# Side-chain swaps in a nanobody against a sulfurtransferase

The target was a sulfurtransferase, annotated as a predicted redox protein and regulator of disulfide-bond formation.

Target sequence, possibly a single domain: MDFQKEVDARGLNCPLPILRTKKALADMASGEVLKVLATDPGATRDFQAFAKQTGNELLSHAEVDKVFVFYMKRR

Starting nanobody, numbered sequentially rather than by an antibody scheme: QLQLVESGGGLVQAGGSLRLSCTASGSVSIMGWFRQGPGKEREFVAVIDLSDGDTYYVDSVKGRFTISRDNAKNTLYLQMNSLKSEDTAVYYCAADRGRYFQLAYWGKGTRVTVSS

Folding the sequences together gives this model.
Amino acid sequence: MDFQKEVDARGLNCPLPILRTKKALADMASGEVLKVLATDPGATRDFQAFAKQTGNELLSHAEVDKVFVFYMKRR
Amino acid sequence: QLQLVESGGGLVQAGGSLRLSCTASGSVSIMGWFRQGPGKEREFVAVIDLSDGDTYYVDSVKGRFTISRDNAKNTLYLQMNSLKSEDTAVYYCAADRGRYFQLAYWGKGTRVTVSS
């Protein structure tokens, strides 16, 4: 999937992946896509809740080689 | 050097309420609460981004805990309702001044004990 910005949050625990994602999205234009890498076991739940709470869209997520990959669309 | 001072901990029965306070000695961009229960690793509880007032909570406390800030007093609050024995922990205030949200500053903690 095409993306405009990437945040590497591997090795970080809740809430740091979410907070870094929020910061990155704030600097992006509406409709742009952020790629996020995370290893926190709770990341999928956290990013789903973050999308619901903020209105940013979670386009897709997957686990690749024990790394969670999220694509978020700036609202 | 930013200092964070927590207060408000204590002993409370299950189902009860407590309000924790954390006063910061200087300007901060983000503040939050973490807790460490007996024999457990420190875990996230709640955070507020002071630039826009956005909050985020760990699922286990949603609907029961409310984080808020009095900007005039430079004080962070955690209102804890419907307390359960699993909420027993030392609660730490954490903060950051920077733009990268590293949570570099931590208080010494305040103990909350929830008895059944």
């Amino acid at each position: 999937m095409d993306f405009q910005k990437e945040v590497d949050a591997r090795g970080l625990n809740c809430p740091l992946p979410i907070l870094r994602t929020k910061k990155a999205l704030a600097d992006m234009a509406s409709g742009e896509v952020l790629k996020v890498l995370a290893t926190d076991p709770g990341a999928t739940r956290d990013f789903q809740a973050f999308a619901k709470q903020t209105g940013n869209e979670l386009l897709s997520h997957a686990e690749v080689d024990k790394v969670f990959v999220f694509y978020m669309k700036r609202r | 050097q930013l200092q964070l001072v927590e207060s408000g901990g204590g002993l409370v029965q299950a189902g009860g309420s407590l309000r924790l306070s954390c006063t910061a000695s200087g300007s901060v961009s983000i503040m939050g609460w973490f807790r460490q229960g007996p024999g457990k690793e420190r875990e996230f509880v709640a955070v507020i981004d002071l630039s826009d007032g956005d909050t985020y909570y760990v699922d286990s406390v949603k609907g029961r805990f409310t984080i808020s800030r009095d900007n005039a007093k430079n004080t962070l609050y955690l209102q804890m309702n419907s307390l359960k024995s699993e909420d027993t922990a030392v609660y730490y205030c954490a903060a950051d001044r920077g733009r990268y949200f590293q949570l570099a500053y931590w208080g010494k903690g305040t103990r909350v004990t929830v008895s059944s």

All structures and binding effects were predicted by computation, and none was measured experimentally.

## 1. Positions 56 and 103

The first design changed the binder's tyrosine 56 to serine and leucine 103 to phenylalanine. Tyr56 had hydrogen-bonded to target Asp46, and Leu103 had rested against target Pro15 and Leu16.

The pair was predicted to be damaging, so the starting nanobody remained the baseline, the best design so far. No reliable binding pose emerged, leaving no contacts to explain the loss.

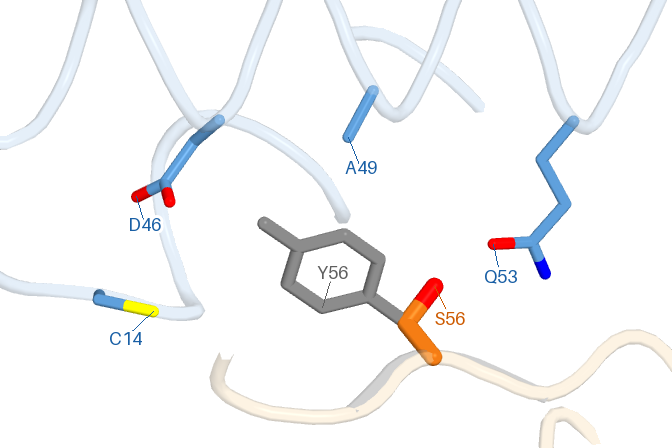
Tyrosine 56 to serine near target Cys14, Asp46, Ala49 and Gln53, with the old side chain gray, the new one orange and target residues blue. Only one of the repeated predictions is pictured each time, with dashes for its possible hydrogen bonds; the discussion ignores those that don't recur across predictions.

## 2. Positions 99 and 101

The binder's arginine 99 went to glycine and phenylalanine 101 to lysine. Arg99 had grazed target Lys23, while Phe101 had lain against target Leu19.

Predicted affinity increased, and this design became the baseline. Gly99 made a backbone hydrogen bond to target Arg20, and Lys101 brushed target Leu12, Leu16 and Arg20. Binder Asp49 and Asp52 switched their salt bridges from target Lys22 to Lys23, and binder Tyr56 gained packing against target Ile18. This rearrangement may explain the gain, though neither swap was tested alone.

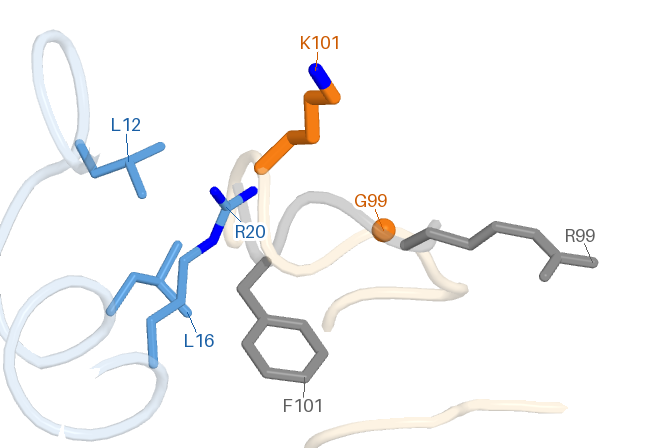
Phenylalanine 101 to lysine and arginine 99 to glycine, with target Leu12, Leu16 and Arg20.

## 3. Position 99

A single swap took the binder's glycine 99 to methionine. The glycine had made a backbone hydrogen bond to target Arg20.

The swap was predicted to be tolerated, without a gain, and the baseline stayed. Met99 found no lasting partner, and binder Tyr100 also lost its backbone bond to target Arg20. Those bonds therefore seemed to contribute little.

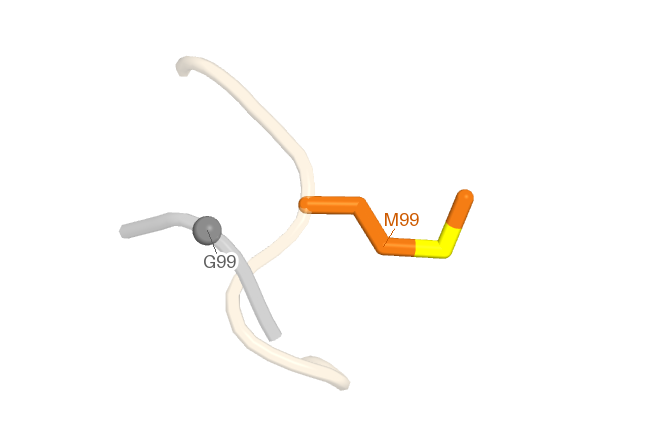
Glycine 99 to methionine, with no target residue near enough to draw.

## 4. Positions 56 and 100

This design changed the binder's tyrosine 56 to aspartate and tyrosine 100 to phenylalanine. Tyr56 had nestled against target Ile18, Phe50 and Gln53. Tyr100 had leaned on target Arg20 and Lys23, with a backbone hydrogen bond to the arginine.

Predicted affinity decreased sharply, and both swaps were dropped. The binder could not be placed with confidence. Putting a charge against a largely hydrophobic patch was a plausible but unproven cause.

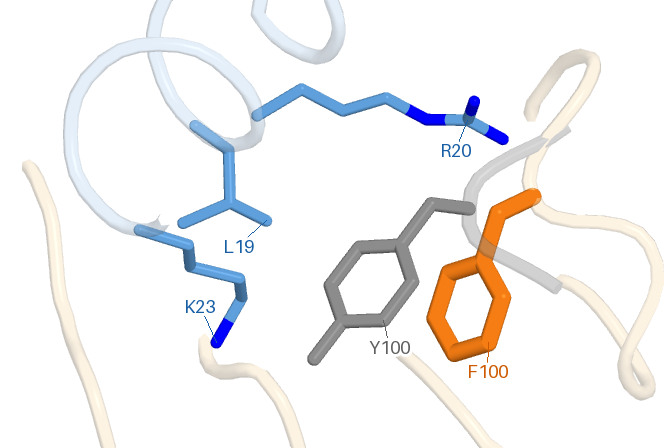
Tyrosine 100 to phenylalanine, with target Leu19, Arg20 and Lys23.

## 5. Position 102

Here the binder's glutamine 102 went to arginine. The glutamine had made only glancing contact with target Leu16.

The swap was predicted to be advantageous and entered the baseline. Arg102 itself only skimmed target Asn13 and Leu16. However, binder Lys101 gained a backbone-to-backbone hydrogen bond with target Asn13, and binder Leu103 settled against target Pro15. The backbone bonds to target Arg20 disappeared, as did binder Ile30's packing against target Leu19. The benefit was probably indirect, through reseating the binder's loop against the target loop around Asn13.

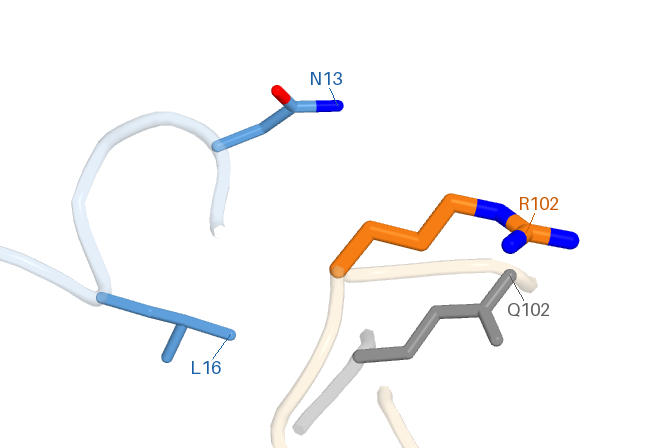
Glutamine 102 to arginine, with target Asn13 and Leu16.

## 6. Positions 98 and 100

The binder's glycine 98 was changed to proline and tyrosine 100 to glutamate. Gly98 had lacked a stable target contact, and Tyr100 had just reached target Leu12 and Leu16.

Predicted affinity was essentially unchanged, so the baseline stood. Neither new residue engaged the target steadily. Binder Arg102 gained a hydrogen bond to the backbone of target Gly11, and binder Ile30 packed against target Leu16. These may have offset the loss of binder Lys101's bond to target Asn13 and binder Leu103's packing against target Pro15.

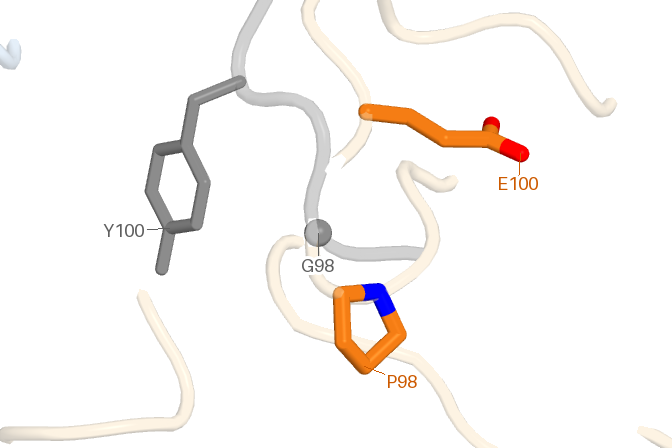
Tyrosine 100 to glutamate and glycine 98 to proline, with no target residue close enough to show.

## 7. Positions 100 and 102

Two swaps took the binder's tyrosine 100 to valine and arginine 102 to lysine. Both old residues had touched the target lightly, Tyr100 at Leu12 and Leu16, and Arg102 at Asn13 and Leu16.

This combination was predicted to be damaging and was set aside. The new residues kept much the same faint contacts, with Val100 also grazing target Arg20. The contacts did not explain the decline.

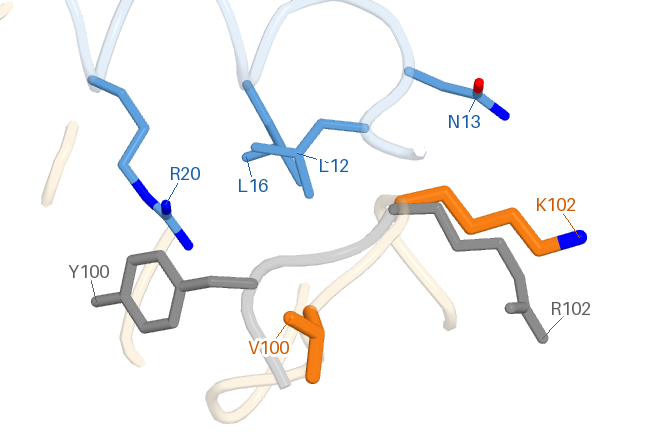
Tyrosine 100 to valine and arginine 102 to lysine, with target Leu12, Asn13, Leu16 and Arg20.

## 8. Positions 30, 100 and 101

The binder's isoleucine 30 went to leucine, tyrosine 100 to asparagine and lysine 101 to tyrosine. Ile30 had brushed target Leu16 and Leu19, and Tyr100 target Leu12 and Leu16. Lys101 had rested on target Leu12 and bonded to the backbone of target Asn13.

Predicted affinity decreased greatly, and the baseline was retained. The pose shifted, with Leu30 and Tyr101 against target Leu19, and Asn100 and Tyr101 engaging target Arg20. Binder Asp49, Asp52 and Asp54 all lost their salt bridges to target Lys23, the first two returning to Lys22. The new packing apparently could not compensate for that disruption.

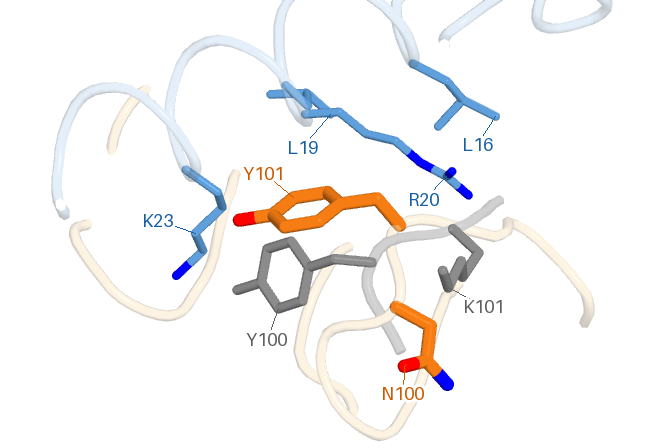
Lysine 101 to tyrosine and tyrosine 100 to asparagine, with target Leu16, Leu19, Arg20 and Lys23.

## 9. Positions 52, 55 and 56

This design changed the binder's aspartate 52 to isoleucine, threonine 55 to valine and tyrosine 56 to arginine. Asp52 had formed a salt bridge with target Lys23, Thr55 had grazed target Lys22, and Tyr56 had covered target Ile18, Phe50 and Gln53.

The swaps were predicted to be severely damaging and were discarded. Arg56 still reached the tyrosine's partners, Ile52 lay against both lysines, and Val55 had no stable contact. Binder Asp49 and Asp54 also lost their bridges to target Lys23. Removing an acid and adding a base near these lysines probably spoiled the charge match.

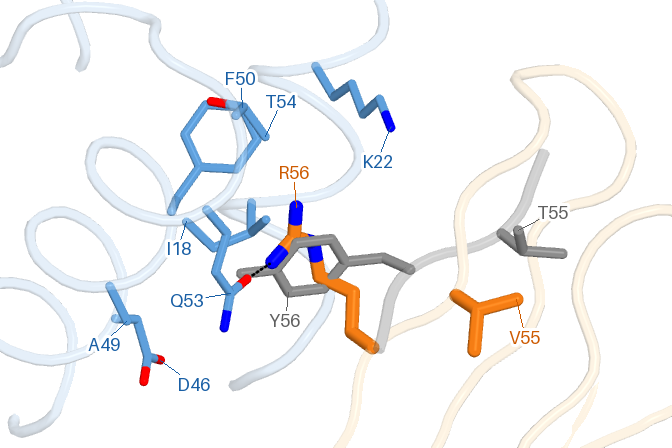
Tyrosine 56 to arginine and threonine 55 to valine, with target residues including Ile18, Lys22, Phe50 and Gln53.

## 10. Positions 54 and 55

The binder's aspartate 54 went to glutamine and threonine 55 to glutamine. Asp54 had formed salt bridges with target Lys22 and Lys23, whereas Thr55 had only skimmed that Lys22.

Predicted affinity decreased steeply, leaving the baseline in place. In a shifted pose, Gln54 lightly touched target Lys22 and Thr54, and Gln55 held no contact. Binder Asp49 and Asp52 moved from target Lys23 to Lys22, and binder Tyr57 lost its backbone bond to target Gln53. Neutral glutamine cannot form a salt bridge, so the lost charge was a likely cause.

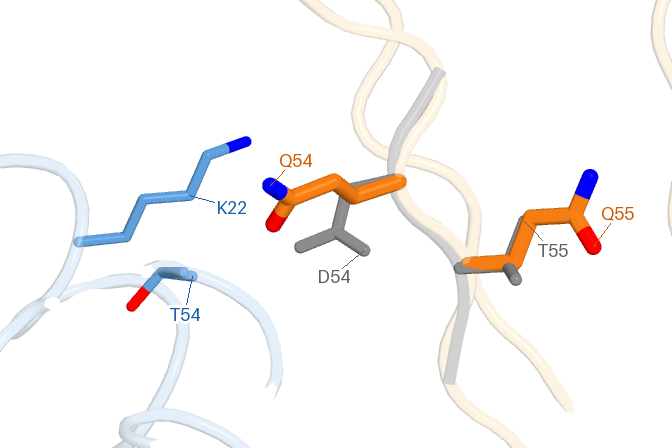
Aspartate 54 to glutamine and threonine 55 to glutamine, with target Lys22 and Thr54.

## 11. Positions 56 and 102

Here the binder's tyrosine 56 was changed to valine and arginine 102 to tryptophan. Tyr56 had sat against target Ile18, Phe50 and Gln53, and Arg102 had brushed target Asn13 and Leu16.

The pair was predicted to be highly damaging and was not kept. No dependable pose was found. Valine may have been too short for its patch, or tryptophan too bulky beside the target loop, but the effects could not be separated.

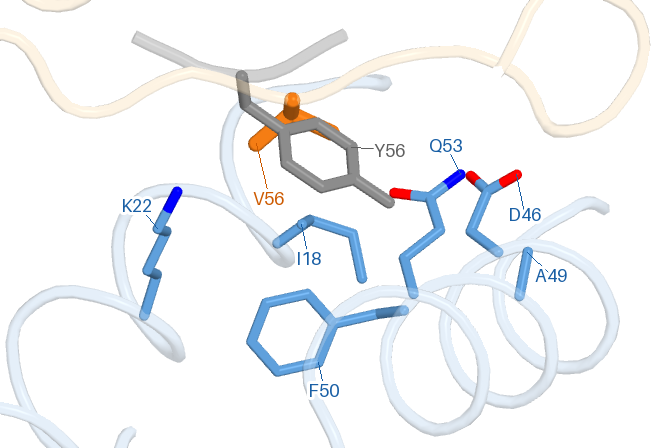
Tyrosine 56 to valine, with target residues including Ile18, Phe50 and Gln53.

## 12. Positions 56, 102 and 103

The binder's tyrosine 56 went to leucine, arginine 102 to serine and leucine 103 to phenylalanine. Tyr56 had spanned target Ile18, Phe50 and Gln53, Arg102 had grazed target Asn13 and Leu16, and Leu103 had rested on target Pro15.

Predicted affinity decreased, and the baseline held. Leu56 met target Ile18 and Leu19 but no longer packed against Phe50 or Gln53. Ser102 brushed target Leu16, and Phe103 covered target Pro15 and Leu16. Backbone bonds from binder Tyr57 to target Gln53 and binder Lys101 to target Asn13 were lost, perhaps outweighing the added packing.

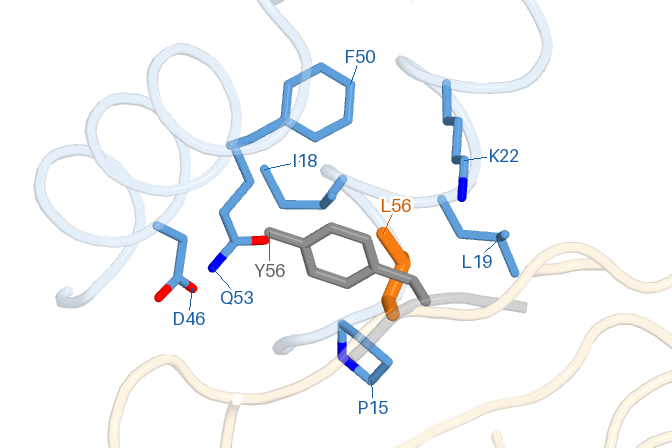
Tyrosine 56 to leucine, with target residues including Ile18, Leu19, Phe50 and Gln53.

## 13. Positions 30 and 56

This design took the binder's isoleucine 30 to methionine and tyrosine 56 to leucine. Ile30 had lightly touched target Leu16 and Leu19, while Tyr56 had lain across target Ile18, Phe50 and Gln53.

These swaps were predicted to be damaging and were left behind. Met30 packed against target Leu16, but Leu56 kept only target Ile18, and binder Tyr57 again lost its bond to target Gln53. Both designs with Leu56 thus suggested that a smaller hydrophobic side chain could not match tyrosine's reach.

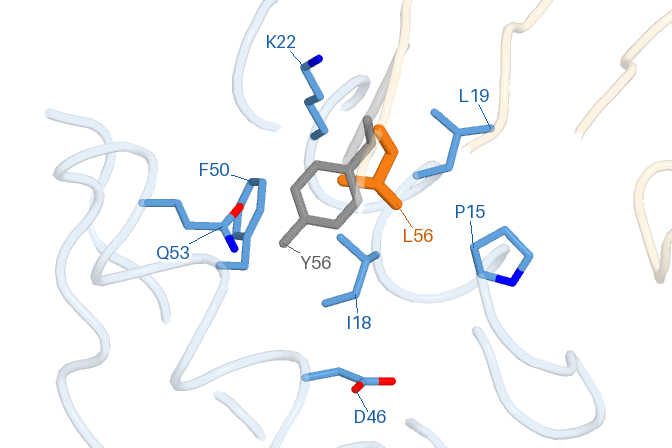
Tyrosine 56 to leucine, with target residues including Pro15, Ile18, Phe50 and Gln53.

## 14. Positions 49 and 102

The binder's aspartate 49 went to serine and arginine 102 to serine. Asp49 had made a salt bridge with target Lys23, and Arg102 had skimmed target Asn13 and Leu16.

Predicted affinity decreased by a wide margin, so neither swap was kept. Ser49 had no lasting contact, and Ser102 only grazed target Leu16. Binder Asp54 also lost its bridge to target Lys23, while binder Lys101 lost its bond to target Asn13 and binder Leu103 its packing against target Pro15. Weaker charge pairing and a loosened loop may both have contributed.

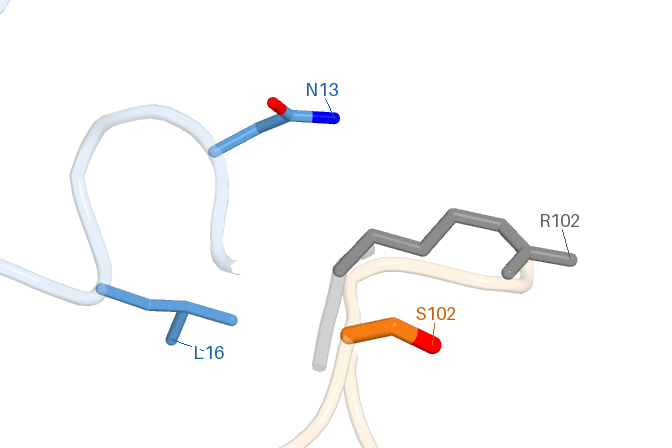
Arginine 102 to serine, with target Asn13 and Leu16.

## 15. Positions 30 and 104

Two swaps changed the binder's isoleucine 30 to valine and alanine 104 to aspartate. Ile30 had just reached target Leu16 and Leu19, and Ala104 had lacked any stable target contact.

Together they were predicted to be advantageous, giving a new baseline. Val30 settled against target Leu16, while Asp104 found no steady partner. Valine may have fitted better, or the added negative charge may have suited the target's basic helix from a distance. Neither swap could be credited alone.

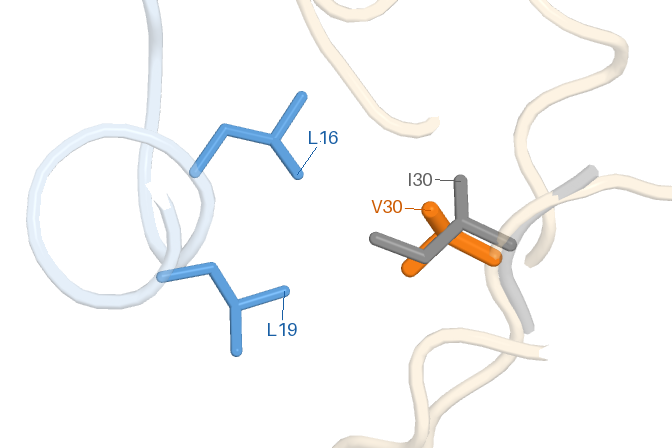
Isoleucine 30 to valine, with target Leu16 and Leu19.

## 16. Position 51

The only swap here was the binder's serine 51 to aspartate. The serine had made no persistent contact with the target.

Predicted affinity decreased sharply, and serine was retained. Asp51 did form a salt bridge with target Lys23, but binder Val30 lost its packing against target Leu16, and binder Asp59 its hydrogen bond to target Gln53. Another acid among binder Asp49, Asp52 and Asp54 may have crowded like charges and strained the fit.

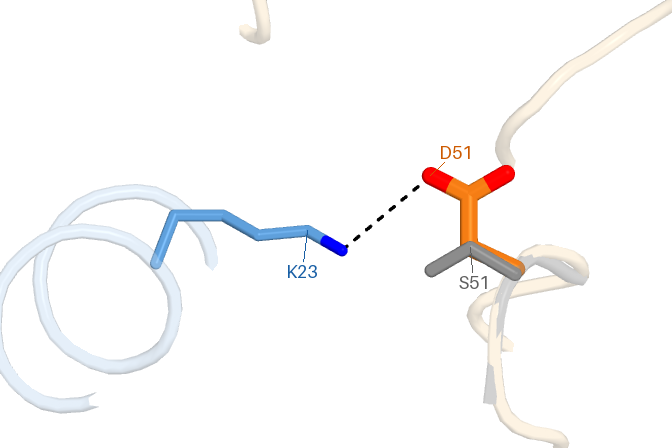
Serine 51 to aspartate, with target Lys23.

## 17. Positions 98, 100 and 102

The binder's glycine 98 went to proline, tyrosine 100 to glutamate and arginine 102 to asparagine. In this baseline, Gly98 had lacked a steady partner, Tyr100 had brushed target Leu12, Leu16 and Arg20, and Arg102 had rested on target Asn13.

Predicted affinity increased, and all three swaps joined the baseline. Pro98 and Glu100 made no stable contact, but Asn102 hydrogen-bonded to the backbone of target Gly11 and Asn13 and packed against Leu12 and Asn13. Its short amide seemed well suited to that loop, although binder Lys101 lost its own bond there. The other two swaps had been neutral in design 6, which pointed toward Asn102 without isolating it, because the baselines differed.

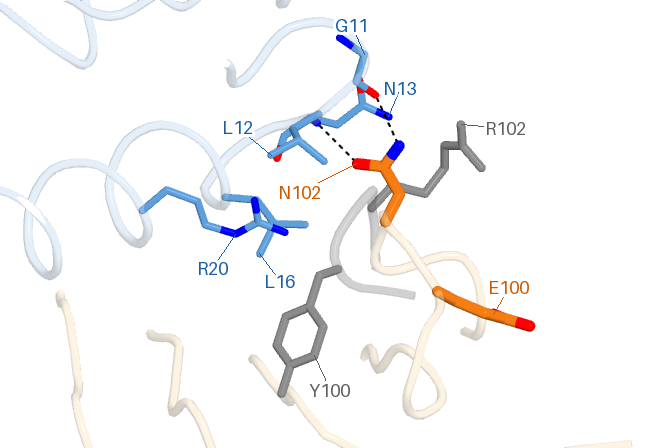
Arginine 102 to asparagine and tyrosine 100 to glutamate, with target Gly11, Leu12, Asn13, Leu16 and Arg20.

## 18. Positions 30 and 102

This design changed the binder's valine 30 to phenylalanine and asparagine 102 to threonine. Val30 had grazed target Leu16 and Leu19, and Asn102 had bonded to the backbone of target Gly11 and Asn13.

The pair was predicted to be strongly damaging and was dropped. The pose shifted, with Phe30 against target Leu19 and Thr102 only skimming target Leu16. Binder Asp49 and Asp52 lost their bridges to target Lys23. The larger ring may have displaced the binder, or losing the amide may have released the loop.

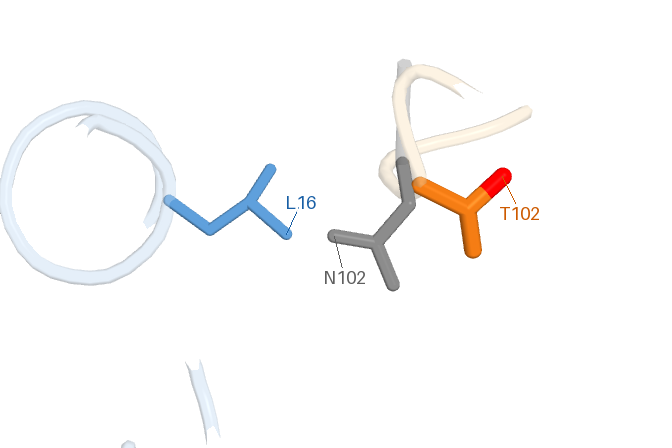
Asparagine 102 to threonine, with target Leu16.

## The resulting nanobody

Design 17 was the best overall, with predicted affinity far above that of the start. It carried Val30, Pro98, Gly99, Glu100, Lys101, Asn102 and Asp104, and its interface was modelled with confidence.

Final sequence: QLQLVESGGGLVQAGGSLRLSCTASGSVSVMGWFRQGPGKEREFVAVIDLSDGDTYYVDSVKGRFTISRDNAKNTLYLQMNSLKSEDTAVYYCAADRPGEKNLDYWGKGTRVTVSS

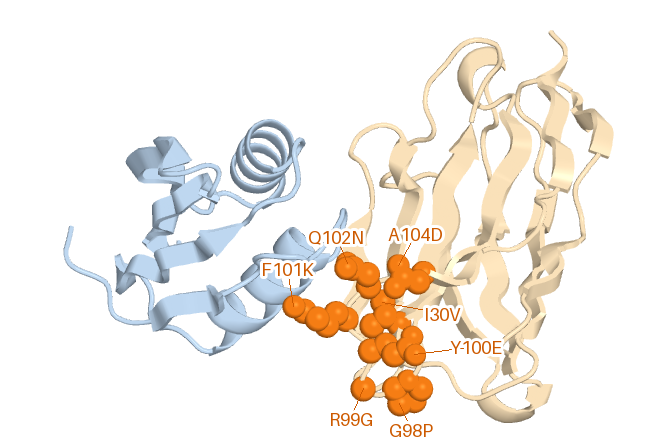
The whole final complex, with the target pale blue, the binder pale orange and side chains that differ from the start as orange spheres.

## What this target wants from a binder

The predictions favored acidic side chains at binder positions 49, 52 and 54, all paired with target Lys23, with Asp54 also reaching target Lys22. They favored tyrosine at binder position 56, its ring against target Ile18 and Phe50, with a hydrogen bond to Gln53. Binder Tyr57, Asp59 and Lys62 bonded to that same glutamine.

At the target loop from Gly11 to Asn13, the favored binder offered a short amide, Asn102, to the backbone, while its Lys101 lay against target Leu12. Binder Phe44 and Val47 supplied hydrophobic packing around target Cys14, Pro15 and Leu19, though neither was varied. Binder positions 98 to 100 accepted some very different side chains.

The predictions disfavored designs that removed one of the three aspartates, added another at position 51, or replaced Tyr56, although only the swap at 51 was tested alone. They also disfavored designs that gained packing against target Leu19 while giving up salt bridges to target Lys23.